# Nanobody binding to an SGNH/GDSL hydrolase

The target was an SGNH/GDSL hydrolase family protein from Mucilaginibacter antarcticus. Its site consisted mostly of loops, bordered by parts of helices and strands, and the binder was a 119-residue nanobody (VHH). All structures and binding outcomes here were predicted by computation, and none came from an assay.

Target sequence: MDPAPSVPIGVKETSTIVILGSSTAQGFGASSPDSSWAKKLEVFMNKKSKSNFVNLAYGGFTTYHVLPSGCTAPEKIQPDTARNITKALSYKPTLVIISLPNNDVANNYTNKEIVENFGKLTHILDSSKIQYIVFSTQPRDFTTLEQRRQITTLNDTLKAVYGYHFNDFLAALSDTDYFIKPEVAYGDAVHINNAGHTIIFNAISKHALLTNSCKCSVSN

Starting nanobody: EVQLLESGGGLVQPGGSLRLSCAASGRIDSKYAIAWFRQAPGKERELVSEIAVRGRINYADSVKGRFTISRDNSKNTLYLQMNSLKPEDTAVYYCNATDADSPDAISYWGQGTLVTVSS

Modelled complex:
């Protein structure tokens, strides 16, 4: 028997949306800021209602970088107090988007510790009654099959854990043997181009938490 | 650690040809994605052509059929043959090598070589 679902609260008029993420969420690989998925989403949401976007994404970020201020992290990585979940909460967001964990895999973190870090983030958001969406990530052209496959197994785990909170686009960006599709490749073995950003935007713009929210809050 | 040096840029008339070279000071083997990028004034840097990690060659749509990427491993050099040049091809061209396995995706960039297509 399924547990009673928590009531999904969609985006209301005059929302504040905060993005935690890494280089792709920052706009890397797009030919201009307007071609990035995050900017496309901002424009899209503002056609429907006033939406305030705060993009805290920063290149190279792992899940450890966005943990709460003061959390213990391995080695030389500390939560970034200007761009972590503690900072995100200071904006009193109505929605938090979490767009990671490509760099976690590149740092050889295990799927277990990565998922634990997502759990720390989402526990805080649940406790604060703040809606969130967890993004999948893009493939990466690691030289070993094991690391390329890890992106997919991590995606499958996050999808299973987060259900309707999850925004899935990995398969649409992936080629045989888990490489980046050539038509979406930026060319640096890591990032996606305009076409890849558009695929991510199309996935998030159709997400139930953005499209099927309360219709009664929309007034002419 | 890799140092990249582009050469072969210059002024050329529409319809003309240039061959760009990128000499590498360090070994570039199959673990690197290698590529040519370009940046026109006021625009973001964009991919022109790449040799991906698994050896697949890709071209931007705007240059397909006109540009050819190649490499000479014995000389540790990457090339871009540019034919049927158009004014829209005017840009600084950069050579890039990226180690996909490094945690920060360590990229090596050359200093760039200017290509101007003008009558």
């Amino acid at each position: 028997m399924d547990p009673a679902p928590s009531v999904p609260i969609g985006v209301k008029e005059t929302s504040t949306i905060v993005i935690l993420g890494s280089s792709t969420a920052q706009g890397f690989g797009a030919s201009s800021p307007d071609s990035s998925w995050a900017k496309k989403l901002e424009v899209f949401m503002n056609k429907k209602s006033k939406s305030n976007f705060v993009n805290l994404a920063y290149g190279g970020f792992t899940t450890y970088h966005v943990l709460p201020s003061g959390c213990t992290a391995p080695e030389k990585i500390q939560p970034d107090t200007a761009r972590n979940i503690t900072k995100a909460l200071s904006y009193k967001p109505t929605l938090v988007i979490i767009s990671l964990p490509n760099n976690d895999v590149a740092n050889n973190y295990t799927n277990k510790e990565i998922v634990e870090n997502f759990g720390k983030l989402t526990h805080i958001l649940d406790s604060s009654k703040i809606q969130y969406i967890v993004f999948s990530t893009q493939p990466r052209d690691f030289t070993t099959l094991e690391q390329r496959r890890q992106i997919t197994t991590l995606n499958d785990t996050l999808k299973a854990v987060y259900g309707y909170h999850f925004n899935d686009f990995l398969a649409a960006l992936s080629d045989t043997d888990y490489f980046i599709k050539p038509e979406v490749a930026y060319g640096d073995a890591v990032h996606i181009n305009n076409a890849g950003h558009t695929i991510i935007f199309n996935a998030i713009s159709k997400h139930a938490l953005l499209t099927n929210s309360c219709k009664c809050s929309v007034s002419n | 650690e890799v140092q990249l040096l582009e050469s072969g840029g210059g002024l050329v008339q529409p319809g003309g040809s240039l061959r760009l070279s990128c000499a590498a000071s360090g070994r570039i083997d199959s673990k690197y994605a290698i590529a040519w990028f370009r940046q026109a004034p006021g625009k973001e840097r964009e991919l022109v052509s790449e040799i991906a990690v698994r050896g697949r060659i890709n071209y931007a749509d705007s240059v397909k059929g006109r540009f050819t990427i190649s490499r000479d491993n014995s000389k540790n050099t990457l090339y871009l043959q540019m034919n049927s040049l158009k004014p829209e091809d005017t840009a600084v061209y950069y050579c890039n090598a990226t180690d996909a396995d490094s945690p920060d995706a360590i990229s090596y960039w050359g200093q760039g070589t200017l290509v101007t297509v003008s009558s």

Residues were numbered sequentially along each chain, without an antibody scheme. A script chose the swaps and built each variant on the current lead, the best design up to that point.

## CDR3 and the target surface beneath it

The first variant put arginine in place of Thr98, a CDR3 residue that rested against the target's Asp188. This swap in the binder was predicted to weaken binding greatly. No reliable bound arrangement emerged. Arginine beside aspartate might suggest a salt bridge, but the space may have been too tight for so long a side chain.

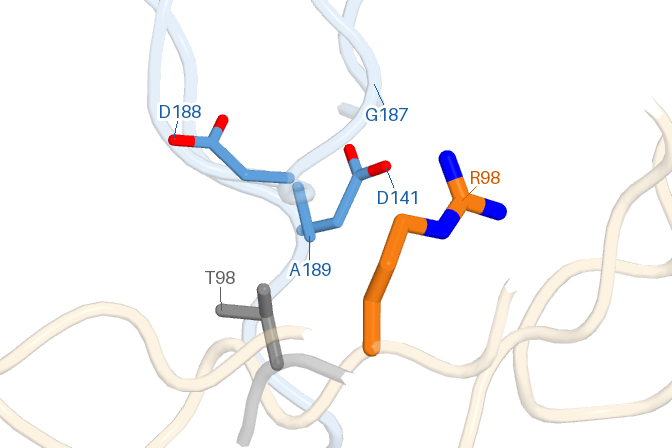
Arginine in place of Thr98, with the old side chain gray, the new one orange, and target residues Asp141, Gly187, Asp188 and Ala189 blue. Here and below, any dashes link polar atoms that lie close in one sampled model; the description keeps to bonds found in a majority of the models.

Next came leucine in place of Ser102 and alanine in place of Pro103. The serine's backbone had hydrogen-bonded to the target's Arg140, while the proline lay against target Ala106 and Asn107. Predicted affinity after these swaps stood below that of the current lead. The binder's placement was uncertain. Losing proline's rigidity or adding leucine's bulk could each have disturbed the loop.

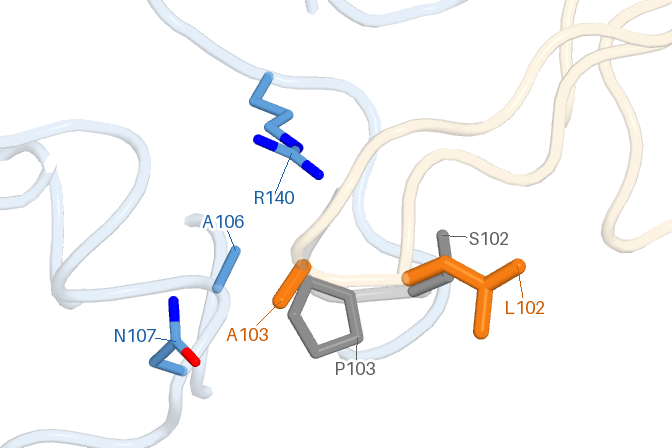
Leucine in place of Ser102 and alanine in place of Pro103, beside target Ala106, Asn107 and Arg140.

Another variant carried serine in place of Asp104 and glutamate in place of Ile106, neither of which had a lasting contact with the target. The pair left modelled binding about unchanged and was not kept. The new side chains also stayed clear of the target, which probably explained the tolerance.

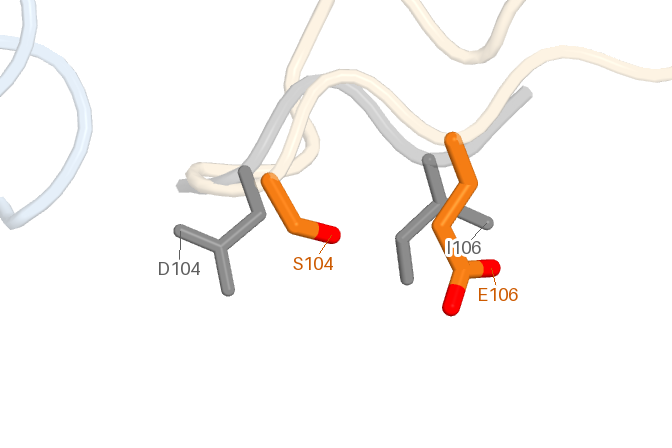
Serine in place of Asp104 and glutamate in place of Ile106, with no target residue near enough to draw.

Arginine in place of Thr98 was then combined with valine in place of Ala100. The threonine had touched target Asp188, and the alanine had made a backbone hydrogen bond to target Arg140. Should both be adopted, the prediction ran, the target would be held far more weakly. No dependable complex was found. Arginine alone had already done comparable harm, so the effect of valine remained unknown.

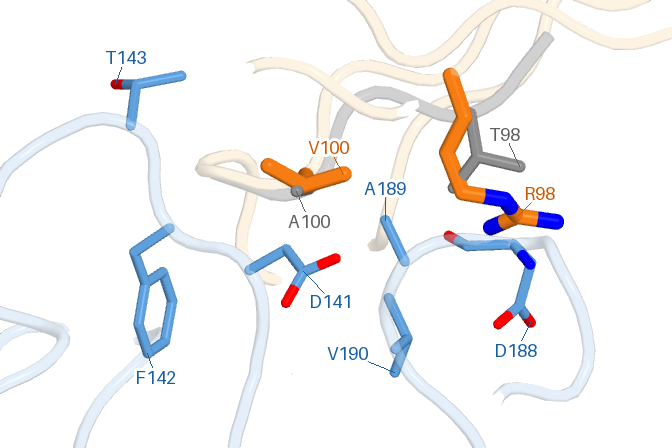
Arginine in place of Thr98 and valine in place of Ala100, among target Asp141, Phe142, Thr143, Asp188, Ala189 and Val190.

The following variant had tryptophan in place of Pro103, whose ring met the target's helical residues Ala106 and Asn107. For this swap, the model expected binding to fall sharply. The new contacts could not be trusted. A compact proline restricts the backbone, and a large indole may have both loosened the loop and crowded the helix.

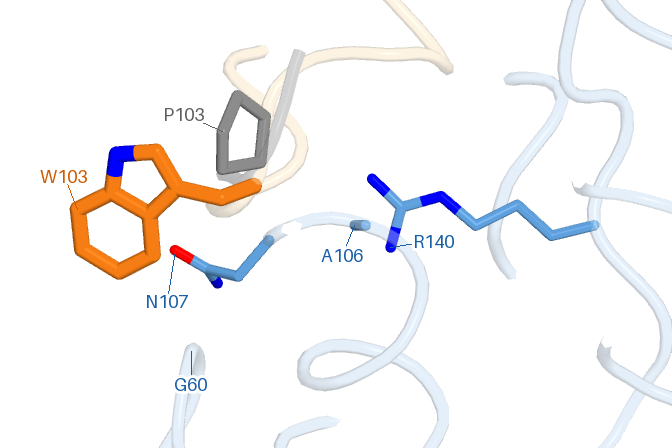
Tryptophan in place of Pro103, near target Gly60, Ala106, Asn107 and Arg140.

## The target's Phe179 and the CDR3 contacts

In CDR2, serine went in place of Arg54, which had leaned on the target's strand residue Phe179. In a word, the predicted result was better, and this variant became the current lead. Ser54 still touched Phe179, and the binder's Val53 now reached that ring too. In CDR3, Pro103 gained a backbone hydrogen bond to target Arg140 as Ala100 lost its own. A small, uncharged side chain probably let CDR2 settle more closely against the aromatic ring.

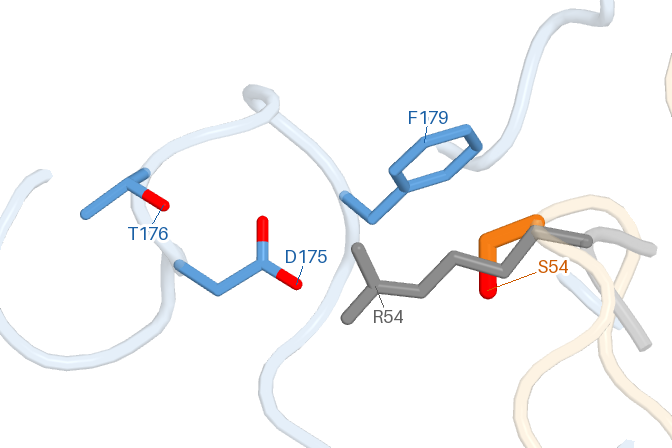
Serine in place of Arg54, beside target Asp175, Thr176 and Phe179.

On the Ser54 lead, arginine in place of Thr98 was paired with serine in place of Asp104. Of the old residues, only the threonine had a steady partner, target Asp188. These CDR3 swaps in the binder were computed to weaken binding severely. No credible binding geometry resulted. Arginine was the likelier cause, since Ser104 had been tolerated in an earlier pair.

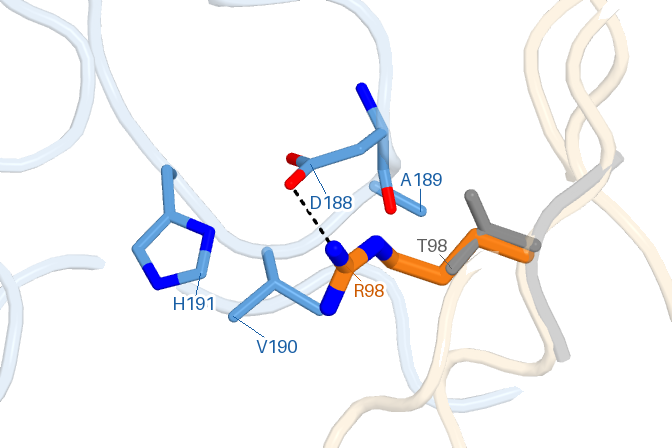
Arginine in place of Thr98, near target Asp188, Ala189, Val190 and His191.

The next variant joined arginine in place of Thr98 with tryptophan in place of Pro103. The threonine had lain on target Asp188, and the proline had engaged target Ala106, Asn107 and Arg140. Expected affinity afterwards stood far below that of the current lead. The binder could not be placed reliably. Each swap had been damaging alone in the starting design, and apparently neither compensated for the other.

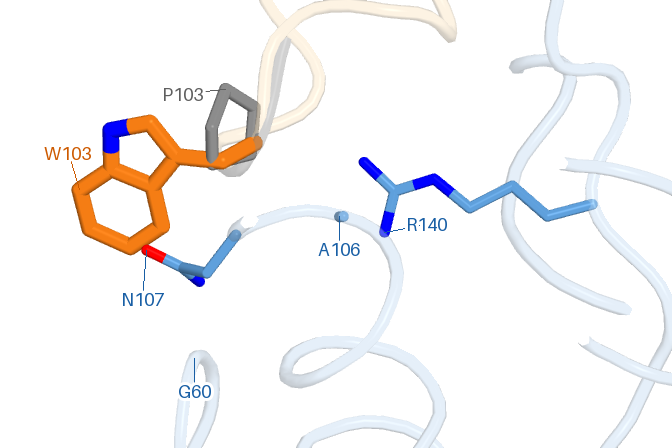
Tryptophan in place of Pro103, with target Gly60, Ala106, Asn107 and Arg140.

Tryptophan in place of Pro103 was also tried alone on this lead, where the proline touched target Ala106 and Asn107 and bonded through its backbone to target Arg140. The swap weakened predicted binding. Tryptophan kept the helix contacts, but the hydrogen bond disappeared. This suggested that proline contributed backbone shape as well as surface contact.

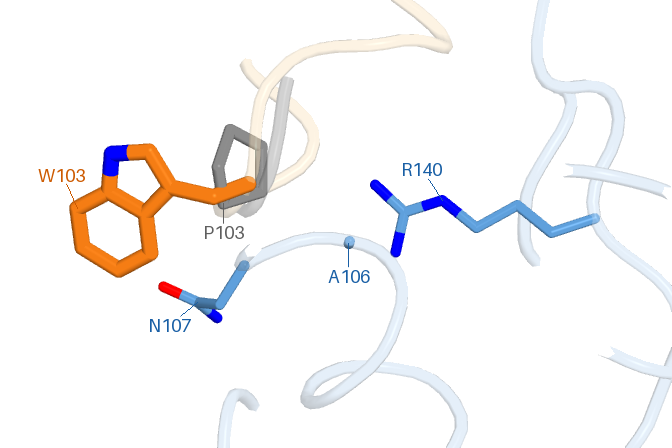
Tryptophan in place of Pro103, next to target Ala106, Asn107 and Arg140.

Back in CDR2, a variant set tryptophan in place of Ser54, the neighbour of target Phe179. Were it adopted, the target was expected to be held far more weakly. No trustworthy complex emerged. Although aromatic rings can stack, this position probably lacked room for an indole.

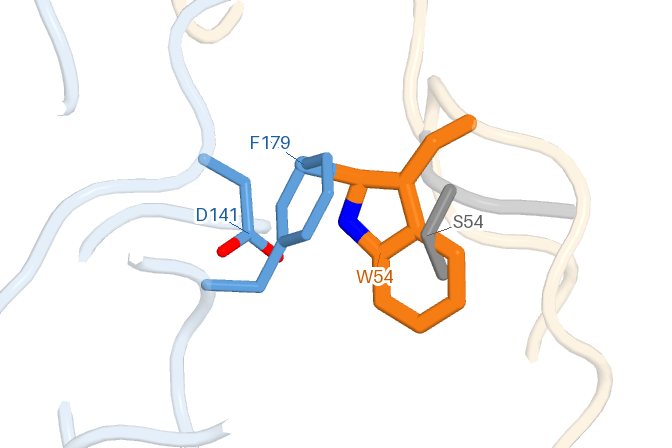
Tryptophan in place of Ser54, beside target Asp141 and Phe179.

## Around the target's Thr143 and Asp188 loops

Glycine was put in place of Asp101, a CDR3 residue that nestled against target Thr143 and hydrogen-bonded to its side chain and backbone. Here the model expected binding to fall steeply. The bound arrangement was left unresolved. Glycine removed the carboxylate and added flexibility, either of which could have released this part of CDR3.

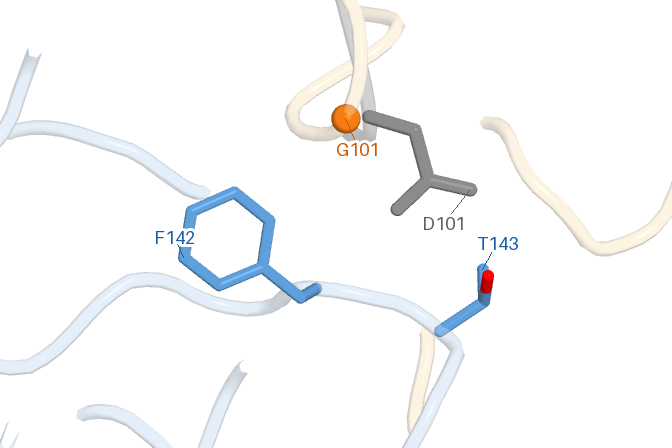
Glycine in place of Asp101, beside target Phe142 and Thr143.

Tyrosine in place of Ala52 came together with tryptophan in place of Pro103. The CDR2 alanine had no stable target contact, whereas the proline met target Ala106, Asn107 and Arg140. The prediction, in brief, was much worse. No contacts could be assigned with confidence. The drop exceeded that for tryptophan alone on this lead, so tyrosine seemed to add to the difficulty in this setting.

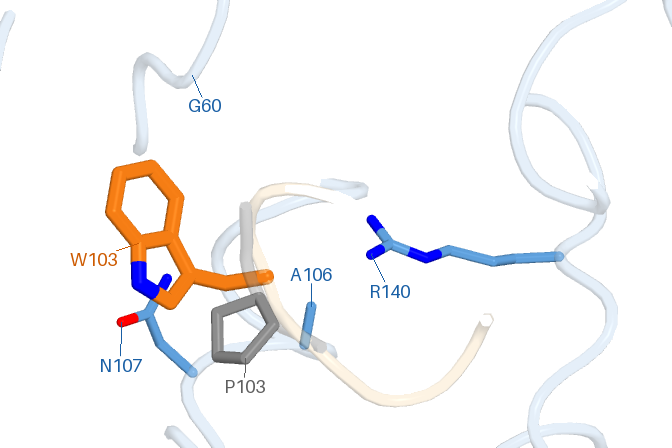
Tryptophan in place of Pro103, shown with target Gly60, Ala106, Asn107 and Arg140.

A further variant placed leucine where Thr98 had touched target Asp188. This hydrophobic swap in the binder was predicted to weaken binding greatly. It yielded no convincing complex. With leucine and arginine both disfavoured, charge alone was an unlikely explanation, and threonine's small size or its hydroxyl probably suited the target loop.

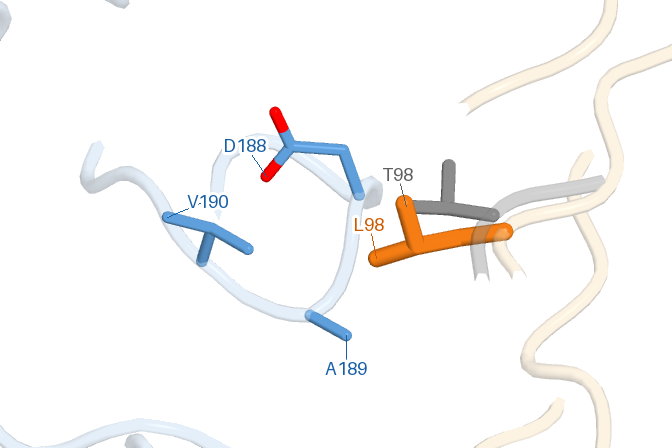
Leucine in place of Thr98, laid onto the earlier design's pose, with target Asp188, Ala189 and Val190.

The next CDR2 variant had histidine in place of Glu50 and tyrosine in place of Ala52. The glutamate had only grazed target Ala185 and Gly187, and the alanine had no steady partner. Predicted affinity after these swaps stood far above that of the current lead, and both were carried forward with Ser54.

His50 brushed the same residues as before. Tyr52 lay against target Asp141 and Phe179 and hydrogen-bonded to the backbone of target Ile180. The binder's Ala100 regained its backbone bond to target Arg140, while its Ala33, Val53 and Arg56 lost close contact with target Ala189, Asp141 and Pro182, respectively.

Tyrosine plausibly filled space that alanine had left empty, with its hydroxyl able to anchor the ring. Histidine may have helped by removing a negative charge near an aspartate-rich surface, or by accommodating the tyrosine. Neither swap was tested alone, so the gain belonged to the pair.

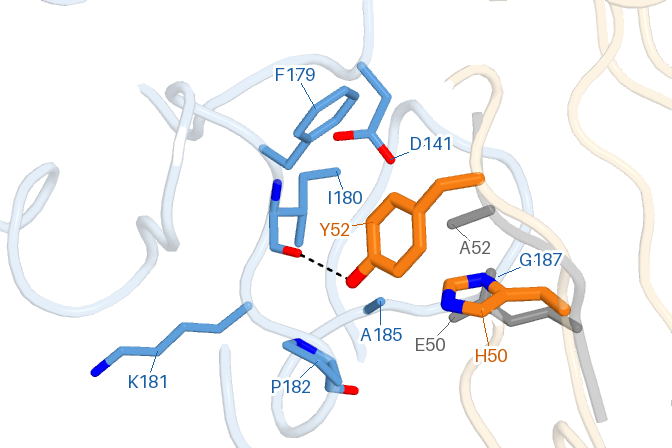
Histidine in place of Glu50 and tyrosine in place of Ala52, among target Asp141, Phe179, Ile180, Lys181, Pro182, Ala185 and Gly187.

## CDR1 and its neighbouring loops

On this lead, tyrosine in place of Ala33 was combined with valine in place of Asp101. The CDR1 alanine had skimmed target Ala189, and the aspartate had hydrogen-bonded to target Thr143. Should the pair be adopted, the model indicated, the target would be held much more weakly. The binder found no dependable position. Valine's side chain could not form hydrogen bonds and tyrosine may have crowded the target loop, but their effects could not be separated.

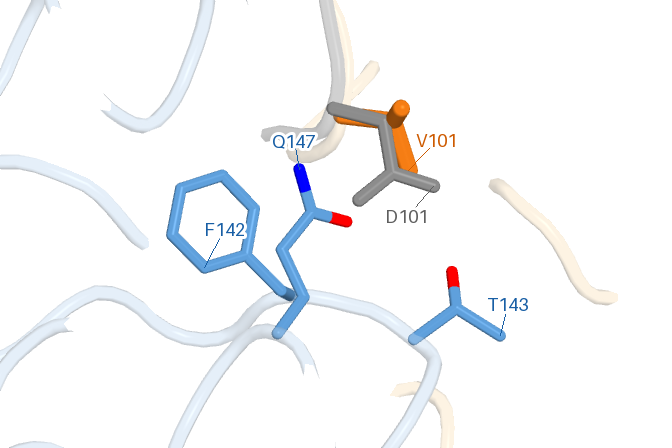
Valine in place of Asp101, near target Phe142, Thr143 and Gln147.

Another variant carried glycine in place of Ala33, which lightly touched target Ala189, and tyrosine in place of Arg56, which formed a salt bridge with target Asp175. The model expected binding to hold roughly steady, and the current lead was retained. Gly33 still grazed Ala189, while Tyr56 made only glancing contact with target Pro182. The salt bridge therefore seemed dispensable, unless the new residues had offset its loss.

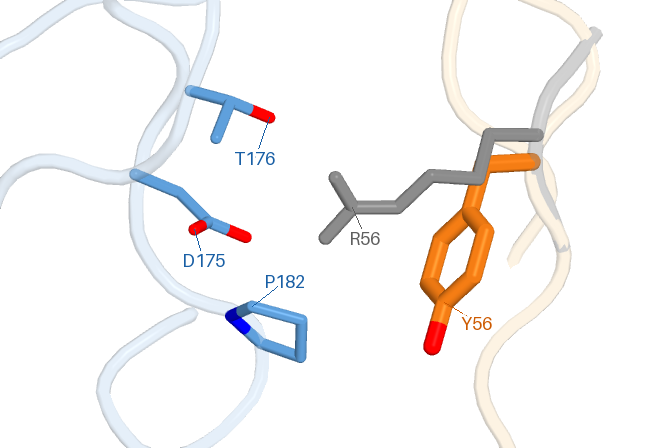
Tyrosine in place of Arg56, with target Asp175, Thr176 and Pro182.

Arginine in place of Ser54 restored the starting residue where serine had rested on target Phe179. The swap greatly weakened computed binding. Arg54 found no lasting contact, the binder's Val53 came away from Phe179, and its Tyr52 left target Asp141, although its Ala33 settled back onto target Ala189. The long, charged side chain apparently disturbed the fit of its CDR2 neighbours.

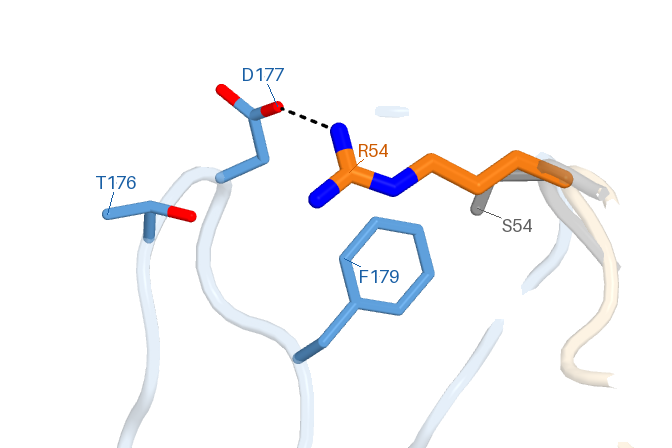
Arginine in place of Ser54, beside target Thr176, Asp177 and Phe179.

Tyrosine was then put in place of Asp101, the hydrogen-bonding partner of target Thr143. Summed up in a word, the prediction was worse, and by a wide margin. Tyrosine still lay against Thr143, but the hydrogen bonds were gone. Together with the glycine and valine variants, this suggested that the position depended on aspartate's polar bonds more than on contact alone.

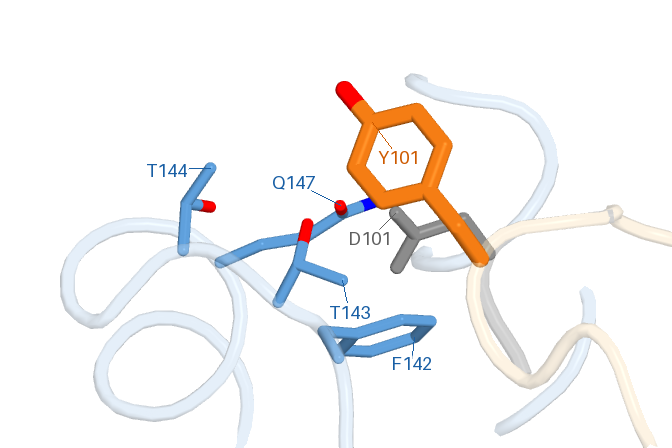
Tyrosine in place of Asp101, near target Phe142, Thr143, Thr144 and Gln147.

## The whole interface

The best design carried histidine in place of Glu50, tyrosine in place of Ala52 and serine in place of Arg54, all in CDR2. It was predicted to bind far better than the starting nanobody, and its interface was modelled with confidence.

Final nanobody: EVQLLESGGGLVQPGGSLRLSCAASGRIDSKYAIAWFRQAPGKERELVSHIYVSGRINYADSVKGRFTISRDNSKNTLYLQMNSLKPEDTAVYYCNATDADSPDAISYWGQGTLVTVSS

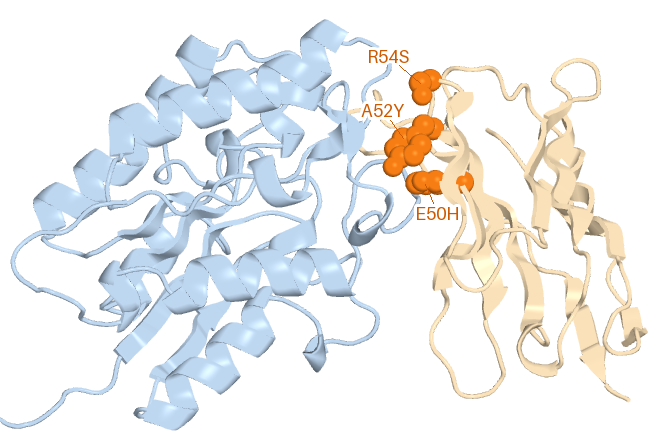
The whole final complex, with the target pale blue, the binder pale orange, and side chains that differ from the start as orange spheres.

The predictions favoured a CDR2 fitted closely around the target's Phe179. That meant binder Tyr52, accompanied by His50, reaching the backbone of target Ile180, with hydrophobic Val53 and small Ser54 alongside. In the binder's framework, Phe37 met target Tyr186 and Gly187, Leu47 met target Gly187, and Glu44 met target Ser31, though none of these was varied.

In CDR3, the predictions favoured the original contacts: compact Thr98 against target Asp188, the Asp101 carboxylate on target Thr143, backbone bonds from Ala100 and Ser102 to target Arg140, and rigid Pro103 against target Ala106 and Asn107. Binder positions 104 and 106, and likewise 33 and 56, tolerated the paired swaps tried. The changes to avoid in the binder, by these predictions, were larger side chains at 98, long or bulky ones at 54, tryptophan at 103, and loss of the hydrogen-bonding aspartate at 101.